User: How does a nanobody cover a site where nonpolar side chains from a helix, strands and a loop lie beside acidic residues, an asparagine and backbone groups that can form hydrogen bonds? The target is a DUF2922 domain-containing protein from Bacillaceae.

Target sequence: MAKVLELQFLNNAGKTTTVSIDEPNEPINASAVKNAMETIIASTVFQTYDGPVASIKGARLVDRTVTSYELV

Starting nanobody: EVQLVESGGGVVQPGRSLRLSCAASGFTFDLYAMSWVRQAPGKGLEWIGDILPFGITSYNPSLKSLVTISRDDSTNTLYLQMNSLRAEDTAIYYCAKDVSFLGREYDLWGKGTLVTVSS

Computed backbone of the complex, before any changes:
């Protein structure tokens, strides 16, 4: 099952923007993630409707499992 | 001037390793996600992997055990290490710069470097 690393940001209006990295190479280095997110913020190149992202909300590795049930 | 230049391609024997380089100039290299993409003869483009600032990588699952992407931000250079090369790895290998930070929408491509895996 494919994993996704979600980088979560806040703009100055408190709106969340999530950047998703598919198939991230593990193990995830939390310091590298924080540094990348701070670089994104400092660059101001990542814009939302309410302005550039301004702070880190968080980061998470999402590993979804789907179990399908046959309904007969 | 903004450009990417690949190098390190050539003819190699099956089972050998090869490291490709991509020299970047004209933009702030350490702010952008970079990617390797290849195109085998008669095939479409195949994504190999991405590398973000600070070494966060992701790989095509079918290639993950065979490739390693790295970057040296002090020399503005992107690398692709390929191991245990096979005939099906024969392709033109491109480096690419993402337009946005992580969208896999490339605004700059290198010219490509040909890798031929042949006995």
């Amino acid at each position: 099952m494919a994993k996704v690393l979600e980088l979560q940001f806040l703009n100055n209006a408190g709106k969340t923007t999530t950047v998703s990295i598919d198939e991230p190479n593990e193990p995830i280095n939390a310091s590298a993630v924080k540094n990348a997110m701070e670089t994104i913020i400092a660059s101001t190149v990542f814009q939302t409707y309410d302005g550039p992202v301004a702070s880190i909300k968080g980061a998470r590795l999402v590993d979804r499992t789907v179990t399908s049930y046959e309904l007969v | 001037e903004v450009q990417l230049v690949e190098s390190g391609g050539g003819v190699v024997q099956p089972g050998r390793s090869l490291r490709l380089s991509c020299a970047a100039s004209g933009f702030t290299f350490d702010l952008y996600a970079m990617s390797w993409v290849r195109q085998a003869p008669g095939k479409g483009l195949e994504w190999i992997g991405d590398i973000l600032p600070f070494g966060i990588t992701s790989y095509n699952p079918s290639l993950k055990s065979l490739v390693t992407i790295s970057r040296d931000d002090s020399t503005n250079t992107l690398y692709l290490q390929m191991n245990s090369l096979r005939a099906e790895d024969t392709a033109i290998y491109y480096c690419a710069k993402d337009v946005s930070f992580l969208g896999r929408e490339y605004d700059l491509w290198g010219k490509g470097t040909l890798v031929t895996v042949s006995s």

Expert: It has to bury the greasy surface without leaving polar groups stranded. Every structure and outcome here comes from computational prediction and assessment of the interface, not from measurement. Each variant makes changes to the binder and is compared with the template, the best design so far. Numbering runs sequentially along each chain and follows no antibody scheme.

User: What happens with T57S and F101M?

Expert: The modelled interaction gets weaker. In the template, binder T57 in CDR2 makes hydrogen bonds to target N25, including one between backbones, while F101 in CDR3 rests on target I40. The variant cannot be placed reliably, so its contacts are unknown. Losing either threonine's branching or the rigid ring may loosen the fit.

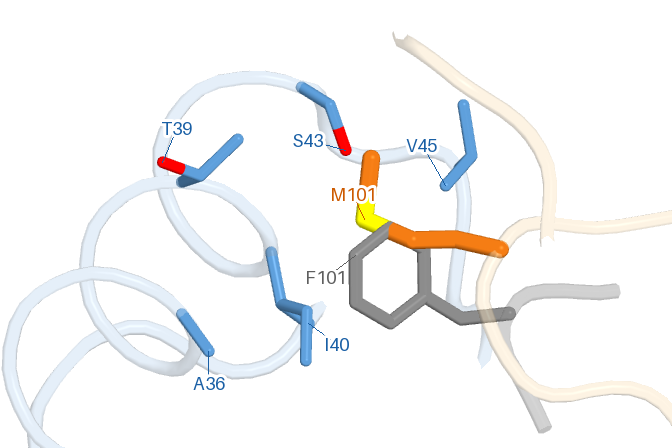
F101M is shown near target A36, I40 and V45, with the old side chain gray, the new one orange and target residues blue. Each close-up shows one of several predicted models, with close polar atoms joined by dashes; the discussion ignores those that don't recur across predictions.

User: How about F54L with I56L?

Expert: This pair is computed to be unfavorable. Both CDR2 residues lie on the target helix, binder F54 against A32, N35 and A36, and binder I56 against A32 and V33. No dependable pose emerges with the leucines. Since they are also nonpolar, shape probably matters here.

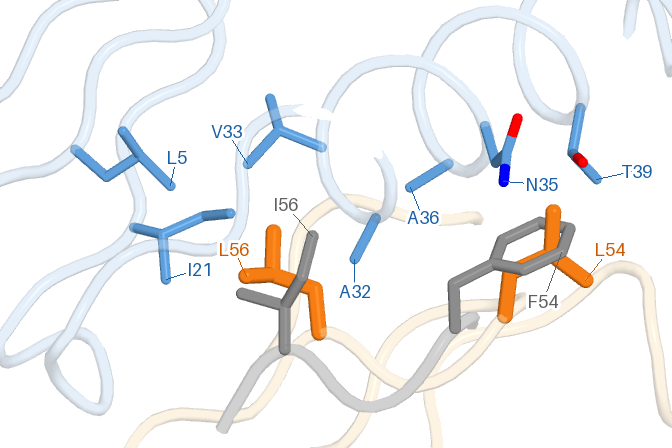
F54L and I56L are shown with target A32, V33, N35 and A36.

User: What do A33L and V99K do?

Expert: They make the modelled interaction stronger, and both enter the template. Neither original residue touches the target steadily. Binder L33 in CDR1 now grazes target I21, while K99 in CDR3 still has no steady partner. Elsewhere, binder Y32 gains target V45, binder P53 gains target A36, and binder L102 trades target I21 for F46. The benefit may come indirectly from resettled loops, and neither change can be credited alone.

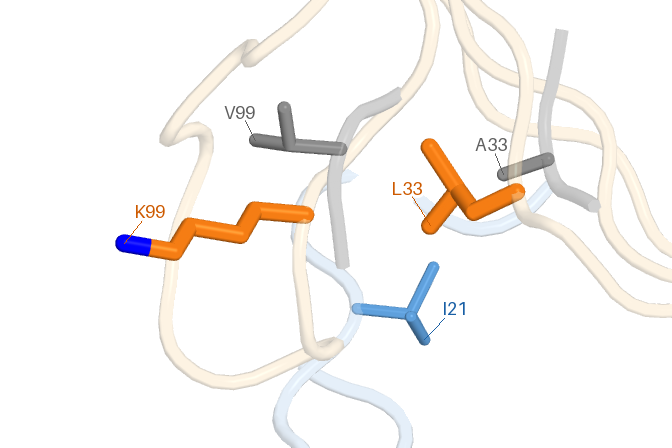
A33L and V99K are shown with target I21.

User: And Y59H with L102W?

Expert: The modelled interaction weakens. Binder H59 in CDR2 keeps the backbone hydrogen bond to target E23 and the packing on N25, and adds a hydrogen bond to N25. Binder W102 extends beyond target F46 to T17 and T48. Binder F101 also reaches target F46, and binder R104 forms a salt bridge with target D22, though binder Y32 loses target V45. With so much gained, the contacts do not explain the result.

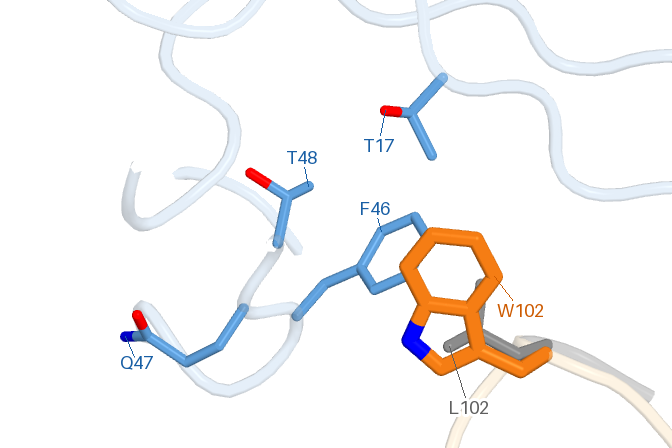
L102W is shown with target T17, F46 and T48.

User: What comes of Y59L and F101Y?

Expert: Together they are computed to be favorable, and this variant becomes the template. Binder L59 keeps its backbone bond to target E23 but stops packing on N25. Binder Y101 holds target V19 and I40, as phenylalanine does, and also reaches V45 and F46. Broader coverage of this nonpolar patch plausibly helps, although the two changes are not separated.

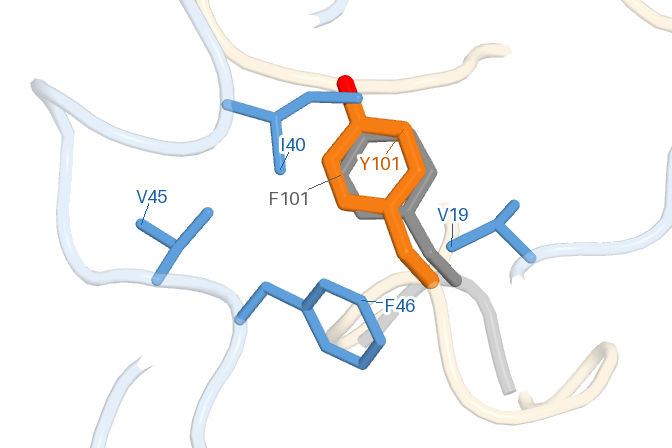
F101Y is shown with target V19, I40, V45 and F46.

User: What about T28A with L59Y?

Expert: The modelled interaction gets stronger, so both are carried forward. Binder position 28 in CDR1 has no steady target contact before or after. The restored tyrosine keeps the backbone bond to target E23 and again lies against N25. That recovered packing is the visible explanation, but an indirect contribution from T28A remains possible.

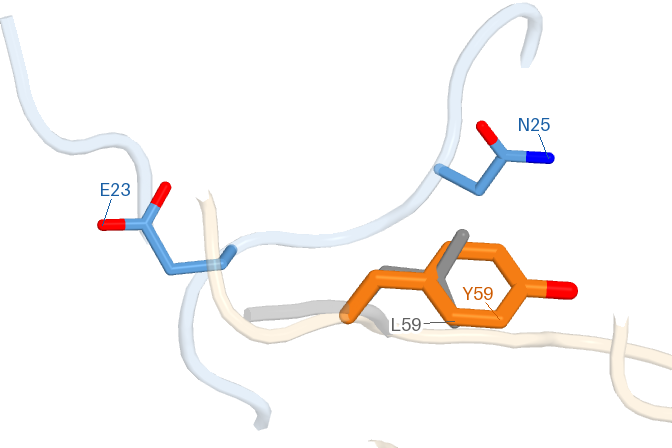
L59Y is shown with target E23 and N25.

User: How do Y59S and Y101M fare?

Expert: The modelled interaction becomes much weaker. Binder S59 retains the backbone bond to target E23 and swaps packing on N25 for a hydrogen bond. Binder M101 still touches target V19 and I40. Binder W47 and K64 gain contacts on the target's E23 to N25 stretch, while binder P53 loses target A36. The new contacts may be poor compensation for two broad, rigid rings.

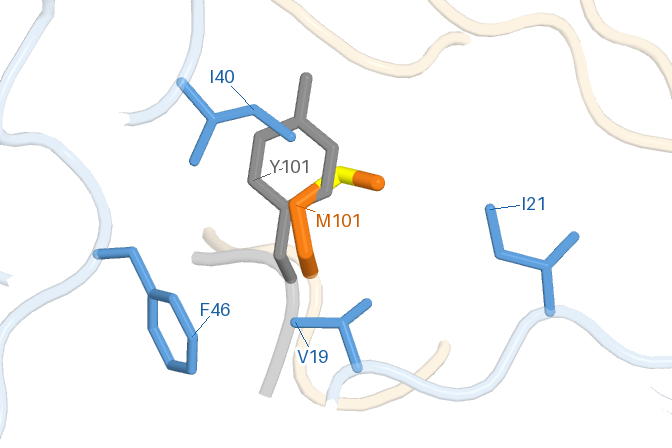
Y101M is shown with target V19, I21, I40 and F46.

User: And D30L with L102I?

Expert: The modelled interaction is essentially unchanged, and the template stays. Binder position 30 in CDR1 only brushes target T39, whether charged or nonpolar. Binder I102 rests on target F46 just as leucine does, which suggests that this contact accepts a similarly sized aliphatic group.

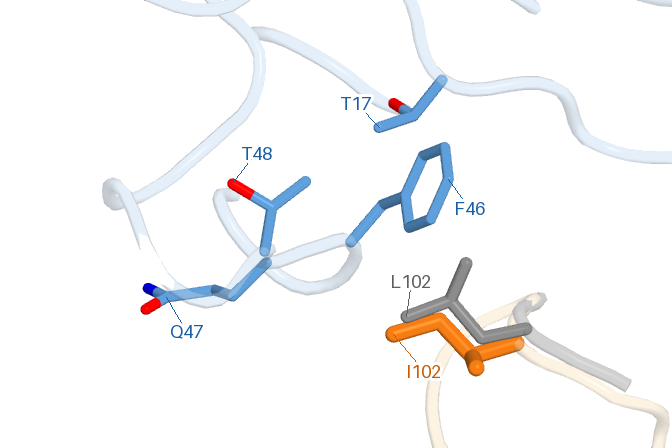
L102I is shown with target T17, F46 and T48.

User: What follows from S58Y and Y101D?

Expert: They are computed to be strongly unfavorable. In the template, S58 of CDR2 lightly touches the target from I21 through N25, and binder Y101 covers target V19 and I40. The variant has no trustworthy placement. Tyrosine may crowd the first site, while aspartate would bring a charge, costly to strip of water, against the nonpolar second.

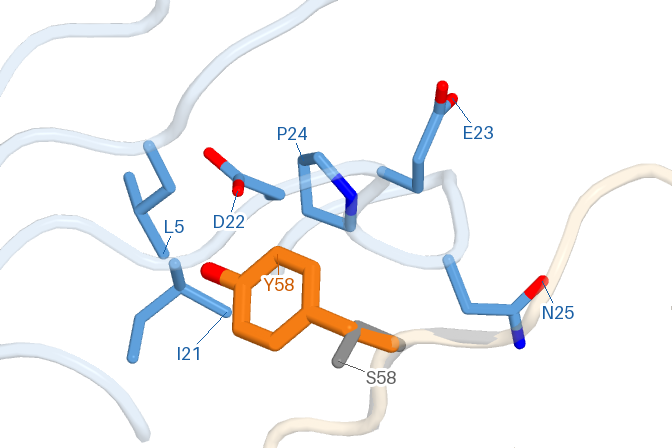
S58Y is shown with target I21 through N25, with the variant laid onto the template's pose.

User: What about F54M and S58I?

Expert: The modelled interaction gets far weaker, and no reliable pose is found. Methionine replaces the flat ring on target A32, N35 and A36 with a flexible chain. Isoleucine adds branched bulk between binder T57 and Y59, whose backbones bond to the target. Either could unsettle CDR2.

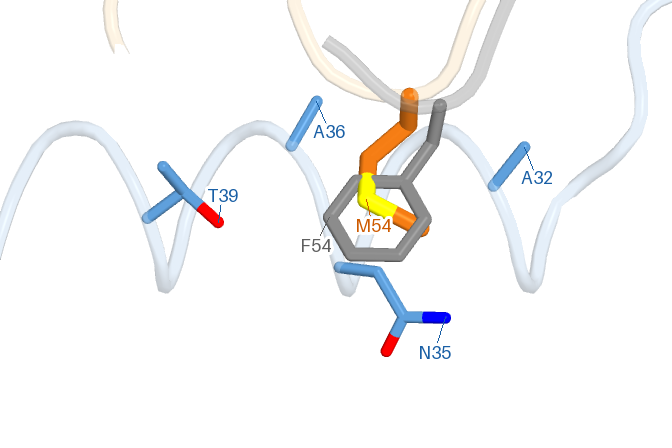
F54M is shown with target A32, N35 and A36, overlaid on the template's pose.

User: How does F54E with S100R turn out?

Expert: It is computed to be unfavorable. Binder E54 still meets target A32, N35 and A36. In CDR3, R100 packs against target V45, where serine only skims V45 and F46. Keeping a contact does not mean keeping its chemistry, and a carboxylate probably suits two alanines less well than a phenyl ring does. The arginine may also carry a cost.

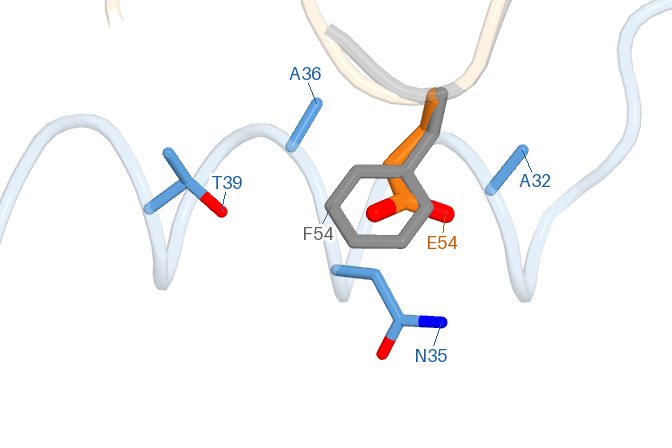
F54E is shown with target A32, N35, A36 and T39.

User: And F54Q with S58L?

Expert: A much weaker modelled interaction results, with too uncertain a pose to read contacts from. Glutamine would offer a polar amide to the target helix where phenylalanine covers A32 and A36. Leucine may need more room than serine has beside target I21 through N25.

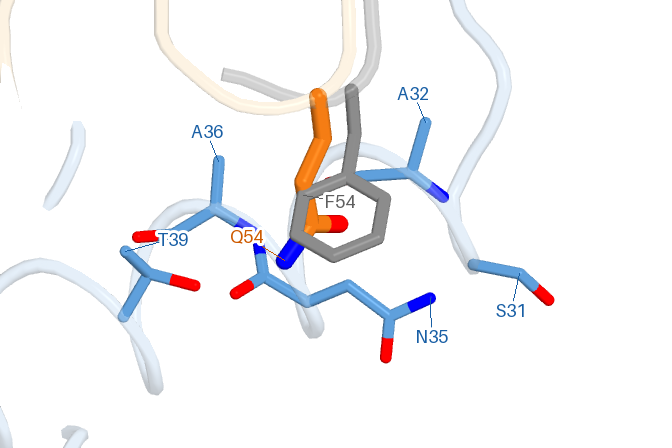
F54Q is shown with target A32, N35 and A36, superimposed on the template's pose.

User: What do L33Y and L102G do?

Expert: They weaken the modelled interaction sharply, leaving no dependable placement. Binder L33 only grazes target I21, but that need not mean there is room for tyrosine. Glycine removes the side chain that rests on target F46 and may make CDR3 floppier. The two effects cannot be told apart.

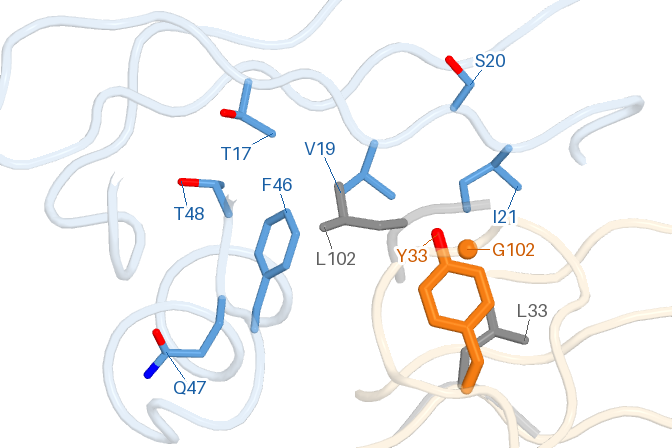
L33Y and L102G are shown with target V19, I21 and F46, laid onto the template's pose.

User: What happens with F54L and S100D?

Expert: This variant is computed to be strongly unfavorable. Binder L54 keeps target N35 but loses A32 and A36, and binder P53 also leaves target A36. Binder D100 skims target V45 and F46 as serine does, and binder S58 gains a hydrogen bond to the target D22 backbone. Reduced helix coverage is a likely cause, perhaps compounded by charge near nonpolar residues.

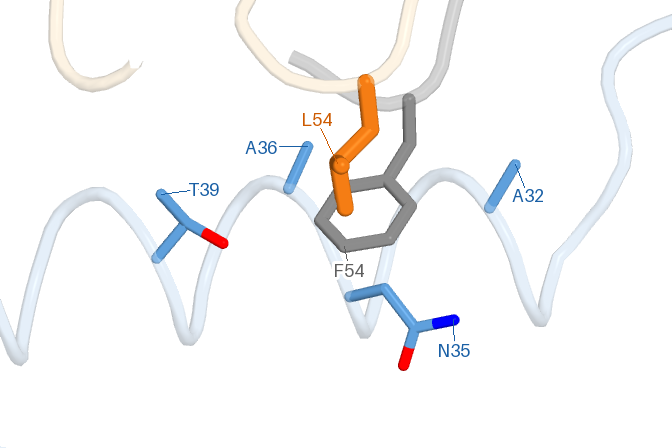
F54L is shown with target A32, N35, A36 and T39.

User: How about S58F with L102I?

Expert: The modelled interaction gets much weaker, and the binder cannot be confidently positioned. Because L102I keeps the target F46 contact and appears harmless alongside D30L, suspicion falls on S58F. The serine's light contacts with target I21 through N25 probably mark a tight space that cannot take a ring.

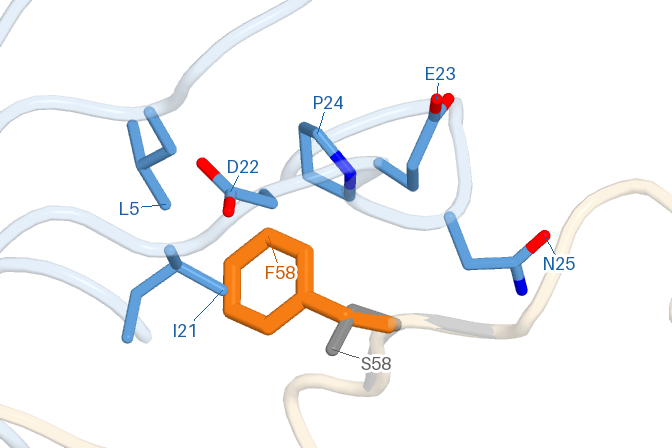
S58F is shown with target I21 through N25, overlaid on the template's pose.

User: And S58W with Y101F?

Expert: The pair is computed to be very unfavorable, with no reliable pose. Phenylalanine at binder 101 packs against target V19 and I40 in an earlier template, so the missing hydroxyl seems unlikely to explain so large a loss. More plausibly, tryptophan pushes CDR2 away from its backbone partners, target E23 and N25.

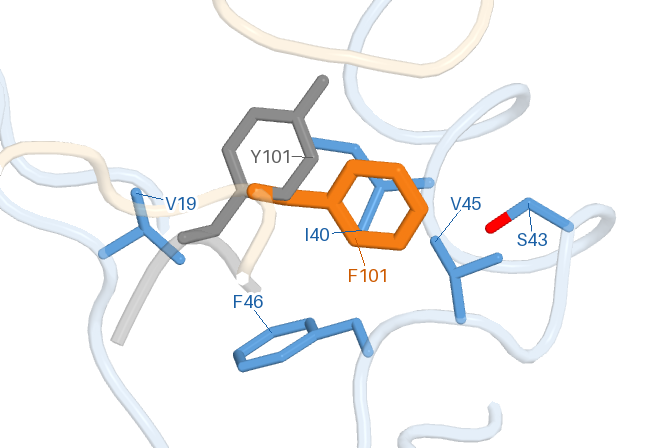
Y101F is shown with target V19, I40, V45 and F46, superimposed on the template's pose.

User: What comes of L31N and P53V?

Expert: The modelled interaction is far weaker. Binder N31 in CDR1 keeps target S43 and V45, and binder V53 keeps target A36 while adding T39. Binder S58 gains a hydrogen bond to the target D22 backbone and packing on E23. These contacts do not account for the loss. An amide against valine, or a CDR2 without proline's restraint, might.

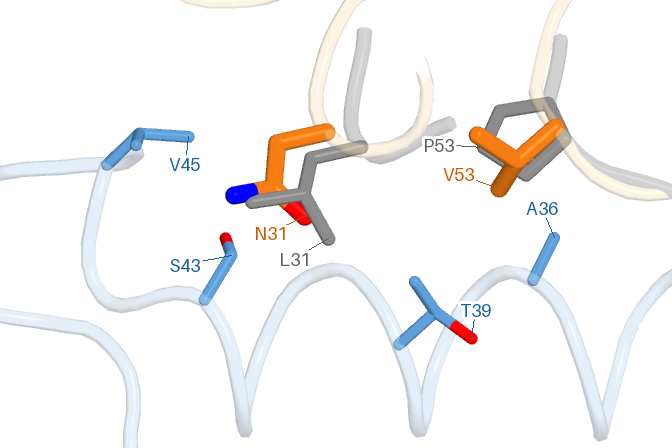
L31N and P53V are shown with target A36, T39, S43 and V45.

User: What about Y32F with F54L?

Expert: These changes are computed to be strongly unfavorable. Binder F32 preserves the packing on target V45. Binder L54 again holds only target N35, and binder P53 loses target A36, although binder S58 gains a bond to the target D22 backbone. The same pattern appears when F54L accompanies S100D, which points to the missing ring at 54 without clearing Y32F.

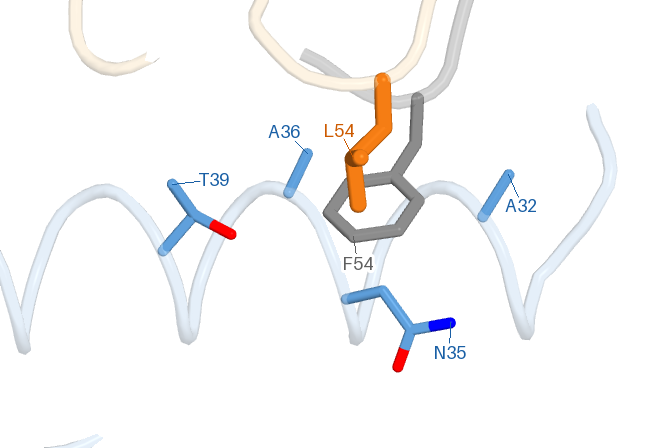
F54L is shown beside target A32, N35, A36 and T39.

User: Which design comes out best overall?

Expert: It is the template formed by T28A and L59Y, whose modelled interaction is much stronger than the starting nanobody's and whose interface is confidently predicted. It differs from the start by T28A, A33L, V99K and F101Y, since position 59 returns to tyrosine.

Final sequence: EVQLVESGGGVVQPGRSLRLSCAASGFAFDLYLMSWVRQAPGKGLEWIGDILPFGITSYNPSLKSLVTISRDDSTNTLYLQMNSLRAEDTAIYYCAKDKSYLGREYDLWGKGTLVTVSS

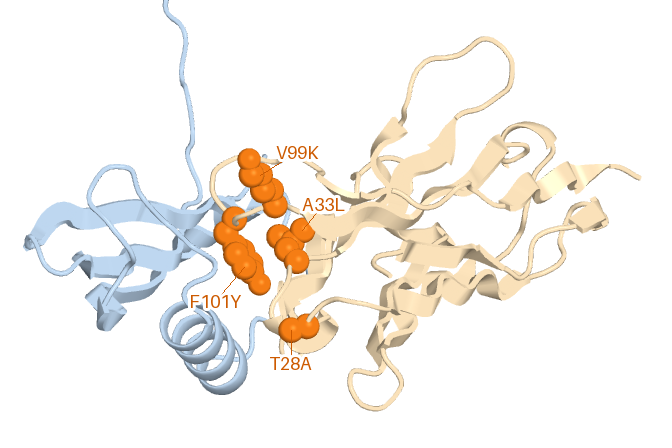
The whole final complex is shown with the target pale blue, the binder pale orange and the side chains that differ from the start as orange spheres.

User: So what does this target want from a binder?

Expert: The predictions favor a CDR2 that does two jobs. Binder P53, F54 and I56 cover the target helix around A32, V33 and A36 with nonpolar surface, preferably with a ring at 54, while binder L52 meets target I21. Binder T57 and Y59 bond backbone to backbone with target N25 and E23, with a small serine between them and framework P61 resting on target E23.

They also favor an aromatic residue at binder 101 over target V19 and I40, and leucine or isoleucine at binder 102 against target F46. Binder L31 and Y32 cover target V45, and binder L33 and K99 are favored as a pair despite little direct contact.

Because the changes come in pairs, each single-position preference is an inference. With that limit, the predictions argue against enlarging binder S58, replacing F54, putting a charge or flexible chain at 101, or stripping the side chain from 102, and against assuming that extra contacts make a better interface.